Engineer: A lone proline sits in a loop of this site, beside a stretch of threonine-rich strands. The target is a cytosolic fatty-acid binding protein domain from Trichoplax, and the binder is a nanobody.

Target sequence: MATFSSDNPICGKWKLDHSENFEEYLKAAGVGAIKRQLAKRTSHIEQTIKCLDGNKVAIKIWSRVLTKEDTYVIDEAIDEETLEGEKVKGTMTFDGTKLTNTMAGTKKSPAYTIRYIEGDNLVHEFHYSGTTCKRFYNRME

Starting nanobody: QVQLVESGGGLVQAGGSLRLSCAASGFTVSDQIMYWYRQAPGKEREWVAAIRKSGGSAEYADSVKGRFTISRDNAKNTVYLQMNSLKPEDTAVYYCYVFVNGEYWGQGTQVTVSA

Structure prediction before any mutation:
């Protein structure tokens, strides 16, 4: 089993650059048309990912319409909410290159997200009900 | 190469019990979070239970908590759902699910609970 390191390059402060398949993902997740338009128009999103002692990772996602902040202990479940407000049990795991959050309790099918580095970017994937969205972040200075 | 095969469904009277099995191949069940979902006629598929990889806990939907137990047998590479105190509203097709480089569903097994 790969060990999550406190110096992992995923950790840092990141700003959203662009997305792939975001509207289709929001449709699959059941987000209504009005909220989908608001989400599409909200282009300034920041992620702060802190590598902490004790195999912990703190993740803050900030935008002008939503702030979500959670602390995970790798391989342990936490109570969290999806971006749609569903209450779920999320478990963050690490395979040596990717952080995967697997959620128990979503309707229709499980949901999960994956974070990894690709070149100079943080890639944040969202997976639900056969639909995948990728969001690409640049490191902030 | 990943396959999930559910079995153990059937017709049972209210108050009865059934044990569902999900035989897995192409991956090791103890390395993955494993899920049971169900879909009743005319309803959306809904989550029932999940069991985390070896050493982790199980989680249950409120509607089945205390009545259903998810477990696994690593030697048989199989996940189980023990369903006790069955009610007519538990009538559904039950599906096993895993993510291993992609999503995999079993074909489902029918559970029918008569009054």
């Amino acid at each position: 089993m790969a060990t999550f390191s406190s110096d992992n390059p995923i950790c840092g402060k990141w700003k959203l650059d662009h997305s792939e398949n975001f509207e289709e993902y929001l449709k699959a997740a059941g987000v209504g048309a009005i909220k989908r338009q608001l989400a599409k128009r909200t282009s300034h999103i920041e992620q702060t990912i802190k590598c902490l002692d004790g195999n912990k990772v703190a993740i803050k996602i900030w935008s002008r319409v939503l702030t979500k902040e959670d602390t995970y202990v790798i391989d342990e479940a936490i109570d969290e909410e999806t971006l749609e407000g569903e209450k779920v049990k999320g478990t963050m795991t690490f395979d040596g290159t990717k952080l995967t959050n697997t959620m128990a309790g979503t309707k229709k099918s499980p949901a999960y997200t994956i974070r990894y580095i690709e070149g100079d970017n943080l890639v944040h994937e969202f997976h639900y009900s056969g639909t995948t969205c990728k969001r690409f972040y640049n490191r902030m200075e | 190469q990943v396959q999930l095969v559910e079995s153990g469904g059937g017709l049972v009277q209210a108050g009865g019990s059934l044990r569902l099995s999900c035989a897995a191949s192409g991956f090791t069940v103890s390395d993955q979070i494993m899920y049971w979902y169900r879909q009743a006629p005319g309803k959306e598929r809904e989550w029932v239970a999940a069991i985390r990889k070896s050493g982790g806990s199980a989680e249950y939907a409120d509607s089945v908590k205390g009545r259903f137990t998810i477990s696994r047998d690593n030697a048989k590479n199989t996940v189980y759902l023990q369903m006790n105190s069955l009610k007519p509203e538990d009538t559904a097709v039950y599906y096993c699910y895993v993510f291993v480089n992609g999503e995999y569903w079993g074909q489902g097994t029918q559970v029918t609970v008569s009054a």

How do they meet?

Analyst: Every structure and change in binding here is a prediction, not a measurement. Numbering runs sequentially along each chain, without an antibody scheme. The nanobody's framework residues Tyr37, Glu44, Arg45 and Trp105 meet the target loop around Lys108 and that proline, Pro110, while its CDR loops reach the strands and the loop around Asp75. Each step mutates the best nanobody so far, the parent sequence.

Engineer: What happens with glycine in place of Glu103, in CDR3?

Analyst: Predicted affinity falls sharply. The glutamate only grazes the target near Ser109, Pro110 and Tyr112, yet with glycine no reliable complex emerges. Such light contact does not explain the loss, though glycine may loosen CDR3.

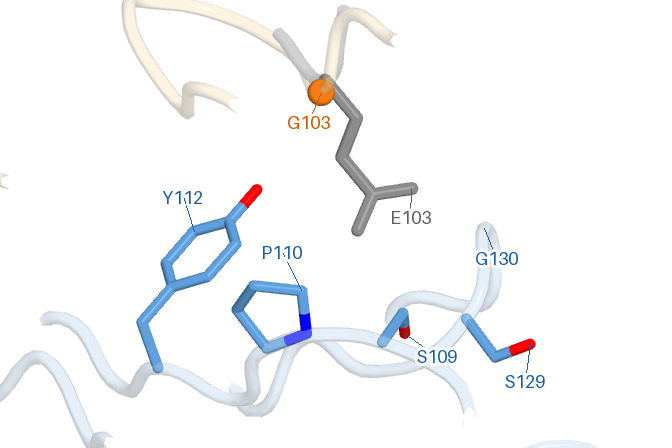
Glycine in place of Glu103, laid onto the parent's pose near target Ser109, Pro110 and Tyr112, with the old side chain gray, the new residue orange and the target blue. Only one of the repeated predictions is pictured each time, with dashes for its possible hydrogen bonds; the text follows the consensus of the predictions, so the two can differ.

Engineer: And tyrosine in place of Ala50, in CDR2?

Analyst: Computed binding goes far down. The small alanine just brushes target Ala104, and the variant has no dependable binding mode. There is probably too little room for a ring.

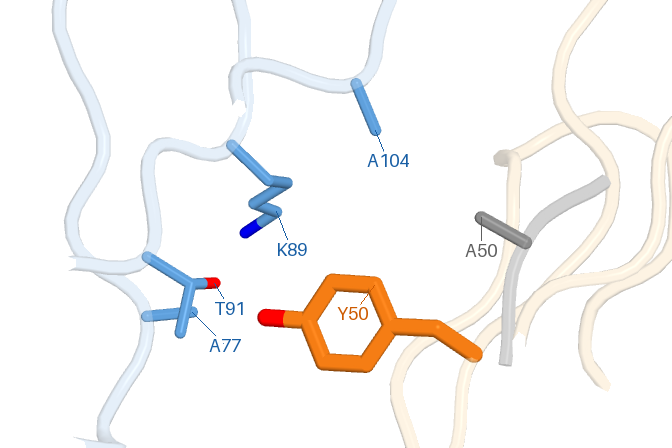
Tyrosine in place of Ala50, with target Lys89, Thr91 and Ala104.

Engineer: What about leucine in place of Tyr35, in CDR1, together with leucine in place of Arg52, in CDR2?

Analyst: Predicted affinity rises, and this becomes the parent sequence. Leu35 keeps the tyrosine's contacts with target Ala104 and Pro110, but gives up Thr102 and Met103, including a backbone hydrogen bond to the latter. Position 52 shifts from target Ala77 to Glu76 and Thr91, while the nanobody's Glu59 picks up Ala77. Compact nonpolar side chains may fit this surface better, but neither mutation can be credited alone.

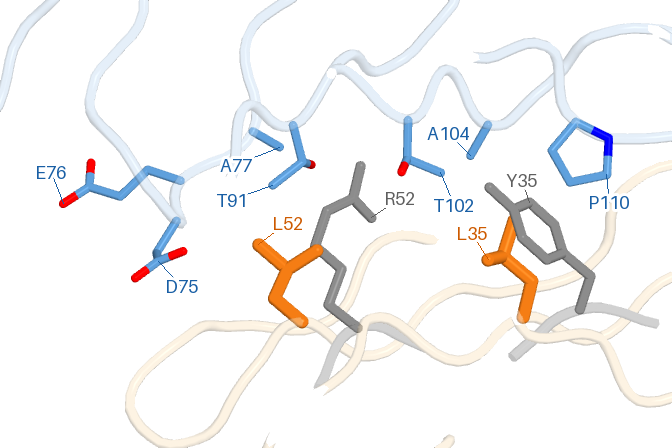
Leucines in place of Tyr35 and Arg52, with target Glu76, Ala77, Thr91, Ala104 and Pro110.

Engineer: How does phenylalanine in place of Glu103 fare?

Analyst: Computed binding goes down. In this parent the glutamate rests against target Tyr112. The ring keeps that contact and adds target His127, so extra contact apparently does not make up for losing the acidic group.

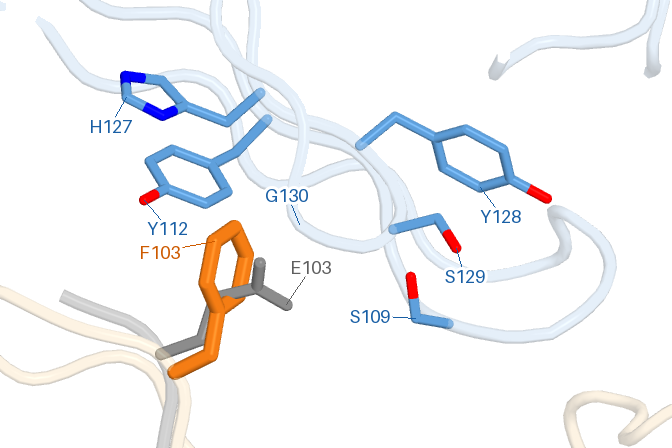
Phenylalanine in place of Glu103, with target Tyr112 and His127.

Engineer: Suppose CDR3 has arginine in place of Tyr97.

Analyst: Predicted affinity falls steeply. Tyr97 lies against target Pro110, and aromatic faces pair well with proline rings. A flexible, charged arginine probably cannot imitate that, and the variant's placement becomes uncertain.

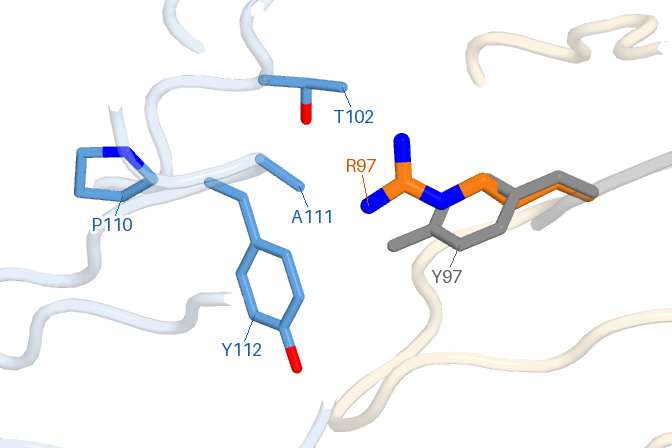
Arginine in place of Tyr97, with target Pro110 and Tyr112.

Engineer: What does lysine in place of Glu103 do?

Analyst: Computed binding goes down heavily. The glutamate's contact with target Tyr112 gives way to a complex that cannot be modelled with confidence. Charge reversal may contribute, but neutral replacements also lose, suggesting that glutamate itself suits this position.

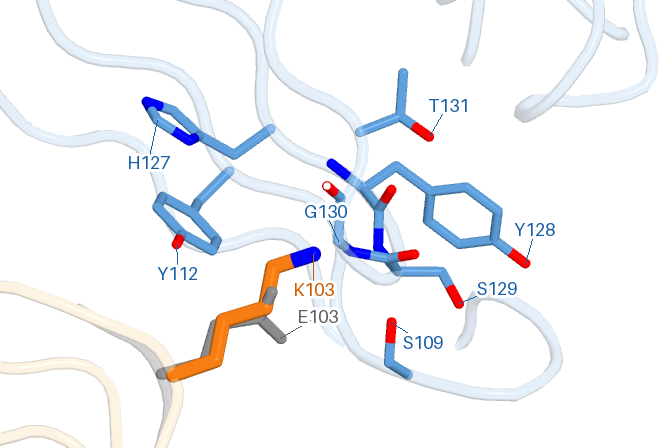
Lysine in place of Glu103, laid onto the parent's pose near target Tyr112 and His127.

Engineer: And lysine in place of Gly56, in CDR2?

Analyst: Predicted affinity holds about level, so the parent sequence stays. Neither residue makes lasting contact with the target, and the added charge seems to find no partner.

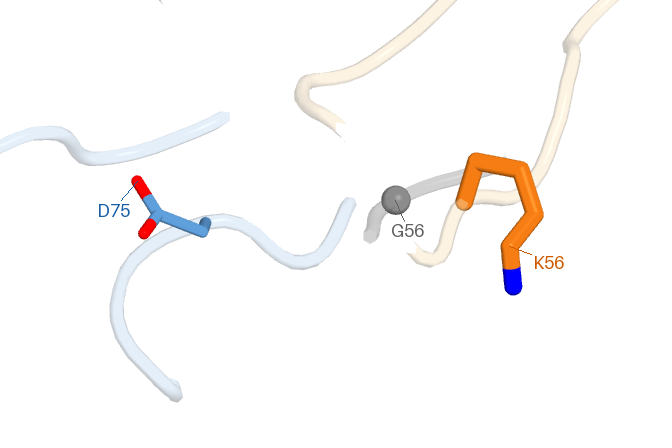
Lysine in place of Gly56, with target Asp75.

Engineer: What comes of serine in place of Glu59, also in CDR2?

Analyst: Computed binding goes down. Glu59 touches target Ala77 and forms a salt bridge with target Lys89. The short, neutral serine still meets Lys89 but loses both the charge pairing and Ala77, which likely accounts for the drop.

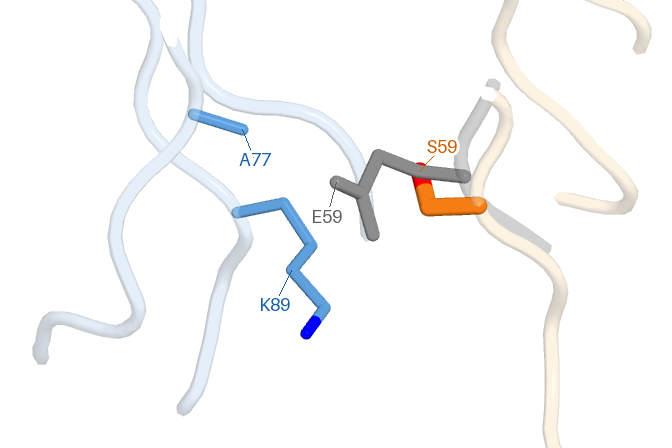
Serine in place of Glu59, with target Ala77 and Lys89.

Engineer: Take arginine in place of Gly102 with alanine in place of Glu103, both in CDR3.

Analyst: Predicted affinity falls. Position 102 stays clear of the target either way, and alanine loses the contact with target Tyr112. Further off, the nanobody's Tyr37 and Glu44 let go of target Lys108, and Tyr37 loses its hydrogen bond to the target's Ser109 backbone. The disturbance seems to spread to the framework, though either mutation could be responsible.

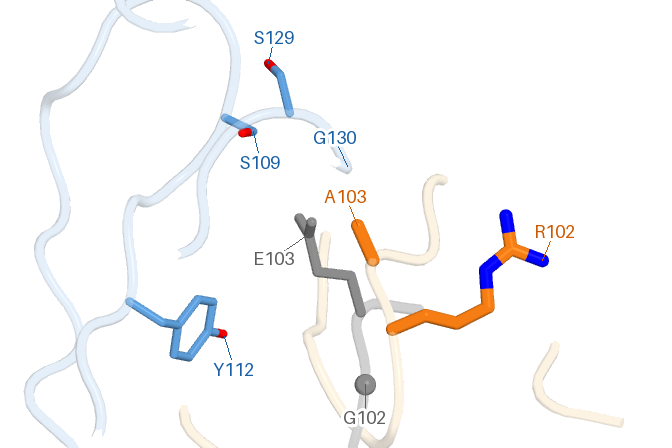
Arginine in place of Gly102 and alanine in place of Glu103, with target Ser109 and Tyr112.

Engineer: How about alanine in place of Ile33, in CDR1, plus phenylalanine in place of Tyr97?

Analyst: Computed binding goes down a long way. In the parent, Ile33 touches target Thr91 and Tyr97 touches target Pro110, while the variant has no trustworthy pose. Alanine removes nonpolar bulk and phenylalanine removes a hydroxyl, and their effects cannot be separated.

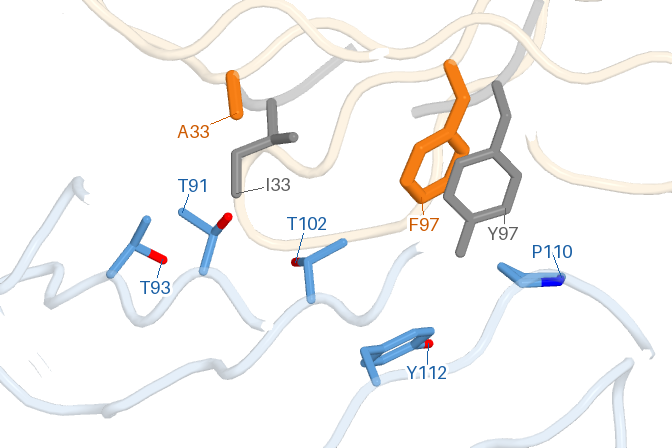
Alanine in place of Ile33 and phenylalanine in place of Tyr97, with target Thr91, Thr93 and Pro110.

Engineer: What happens with lysine in place of Ser57, in CDR2?

Analyst: Predicted affinity rises, and the lysine joins the parent sequence. Neither residue touches the target consistently at this step, so contacts do not explain the gain. Attraction to the target's acidic Asp75 and Glu76 is one possibility.

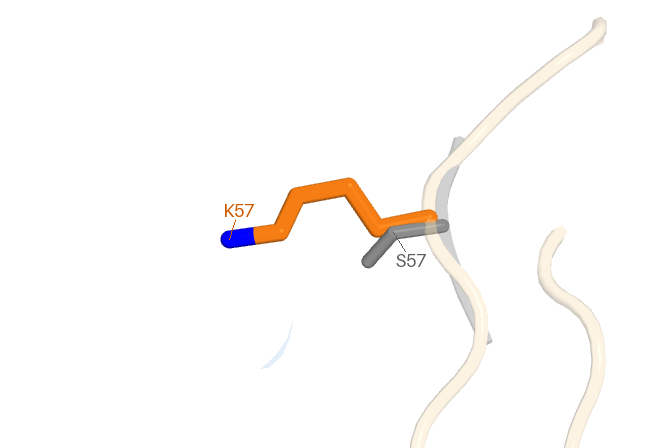
Lysine in place of Ser57, with no target residue close enough to be drawn.

Engineer: And asparagine in place of Ser54, in the same loop?

Analyst: Computed binding is essentially unchanged, and the serine stays. Both are small polar residues, and neither settles against the target.

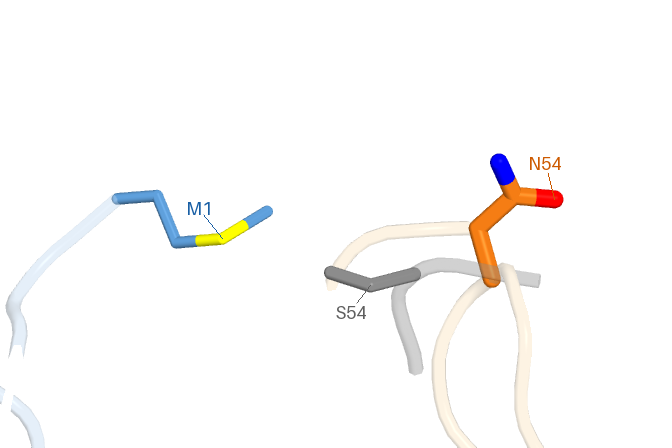
Asparagine in place of Ser54, with target Met1.

Engineer: What about lysine in place of Leu52 alongside asparagine in place of Glu103?

Analyst: Predicted affinity falls drastically. The parent's Leu52 nestles against target Glu76, Ala77 and Thr91, and its Glu103 against target Tyr112. With both replaced, no convincing complex forms in the prediction. Putting a charge in the leucine's place and removing the glutamate could each hurt.

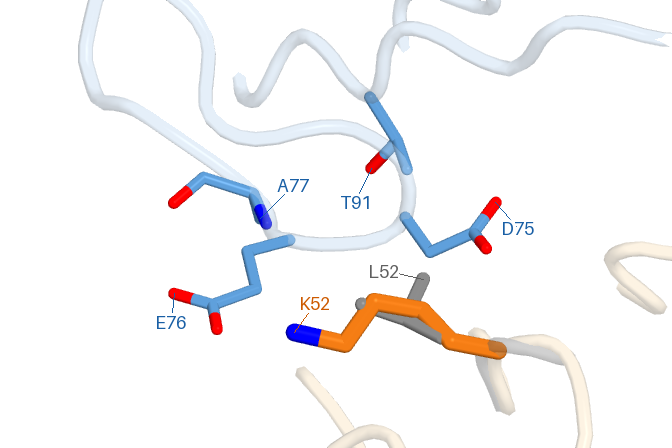
Lysine in place of Leu52, with target Glu76, Ala77 and Thr91.

Engineer: How does tyrosine in place of Leu52 compare?

Analyst: Computed binding goes far down. Tyrosine keeps target Ala77 and Thr91 but loses Glu76, and the nanobody's Glu59 loses its contact with Ala77. The larger, rigid ring probably fits poorly and unsettles its neighbors.

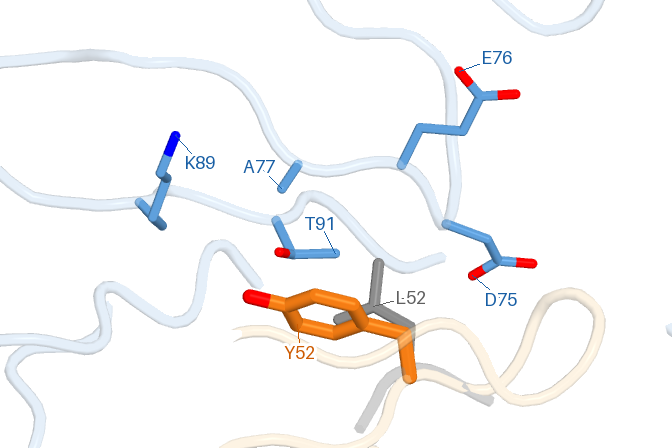
Tyrosine in place of Leu52, with target Glu76, Ala77 and Thr91.

Engineer: Suppose CDR3 carries glycine in place of Tyr97 and leucine in place of Phe99.

Analyst: Predicted affinity falls sharply. The parent's rings touch the target at Pro110 for Tyr97, and at Tyr112 and Ile114 for Phe99. Without them the nanobody cannot be placed reliably, and this step alone cannot say which loss matters.

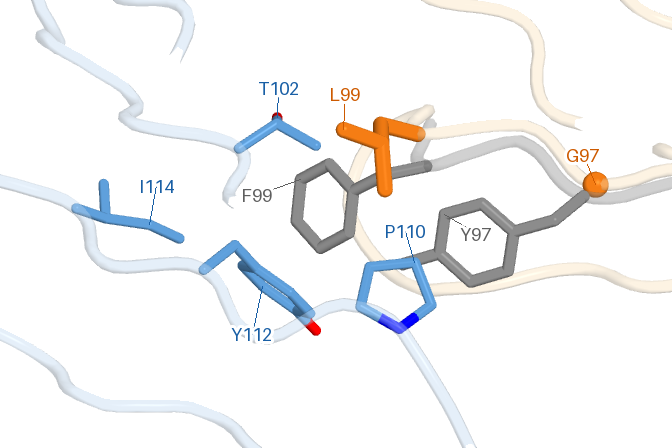
Glycine in place of Tyr97 and leucine in place of Phe99, laid onto the parent's pose near target Pro110, Tyr112 and Ile114.

Engineer: And leucine in place of Phe99 by itself?

Analyst: Computed binding goes up substantially, making this the parent sequence. Leucine keeps target Tyr112 and drops Ile114. Reduced contact does not explain a gain, but the smaller side chain may seat more comfortably. The result also points to glycine at 97 as the cause of the previous loss.

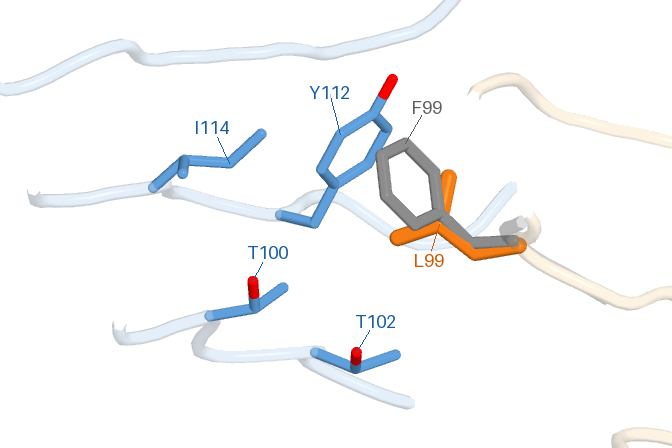
Leucine in place of Phe99, with target Tyr112 and Ile114.

Engineer: What does lysine in place of Tyr97 give?

Analyst: Predicted affinity falls steeply. The ring against target Pro110 is gone, and the binding mode is again in doubt. As with arginine, a long charged chain appears to be a poor substitute.

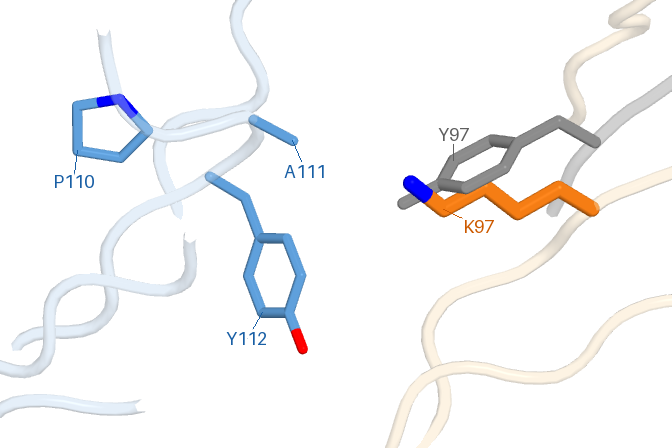
Lysine in place of Tyr97, with target Pro110 and Tyr112.

Engineer: Which design comes out best overall?

Analyst: The one with leucines in place of Tyr35, Arg52 and Phe99, and lysine in place of Ser57. Its predicted affinity is far above the start, and its interface is modelled with confidence. In this complex its Lys57 forms a salt bridge with target Glu76, which is not seen when the lysine first enters.

Final nanobody: QVQLVESGGGLVQAGGSLRLSCAASGFTVSDQIMLWYRQAPGKEREWVAAILKSGGKAEYADSVKGRFTISRDNAKNTVYLQMNSLKPEDTAVYYCYVLVNGEYWGQGTQVTVSA

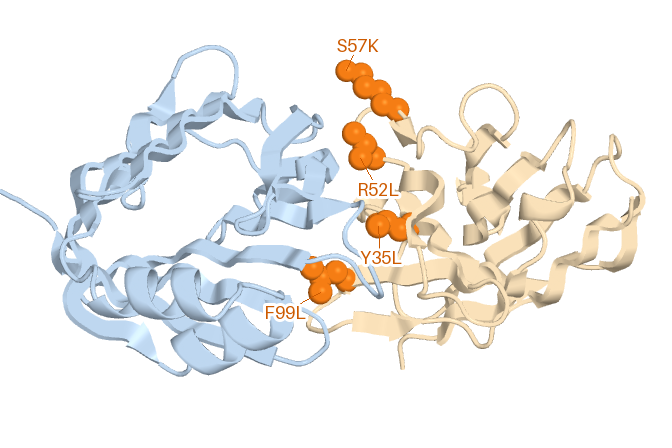
The whole final complex, with the target pale blue, the binder pale orange and the side chains that differ from the start as orange spheres.

Engineer: So what does this target want from a binder?

Analyst: The predictions favor tyrosine at binder position 97, against target Pro110, and leucine at 99 with glutamate at 103, both against target Tyr112. They favor leucines at 35 and 52, judged as a pair, facing target Ala104 and Pro110 on one side and Glu76 and Thr91 on the other. Ile33 adds nonpolar contact with the target's threonines.

Complementary charges line the interface: binder Lys53 with target Asp75, Lys57 with Glu76, and Glu59 with Lys89. The binder's Tyr37 and Arg45 hydrogen-bond to the backbone of the target's Lys108 loop, supported by Glu44 and Trp105, though no step tests these framework residues or Lys53.

The predictions argue against tyrosine at 50 or 52, a basic residue or glycine at 97, serine at 59, and every replacement tried for Glu103. The changes at 54 and 56 make little difference. Overall, they favor compact nonpolar side chains and matched charges, with the tyrosine kept against the proline.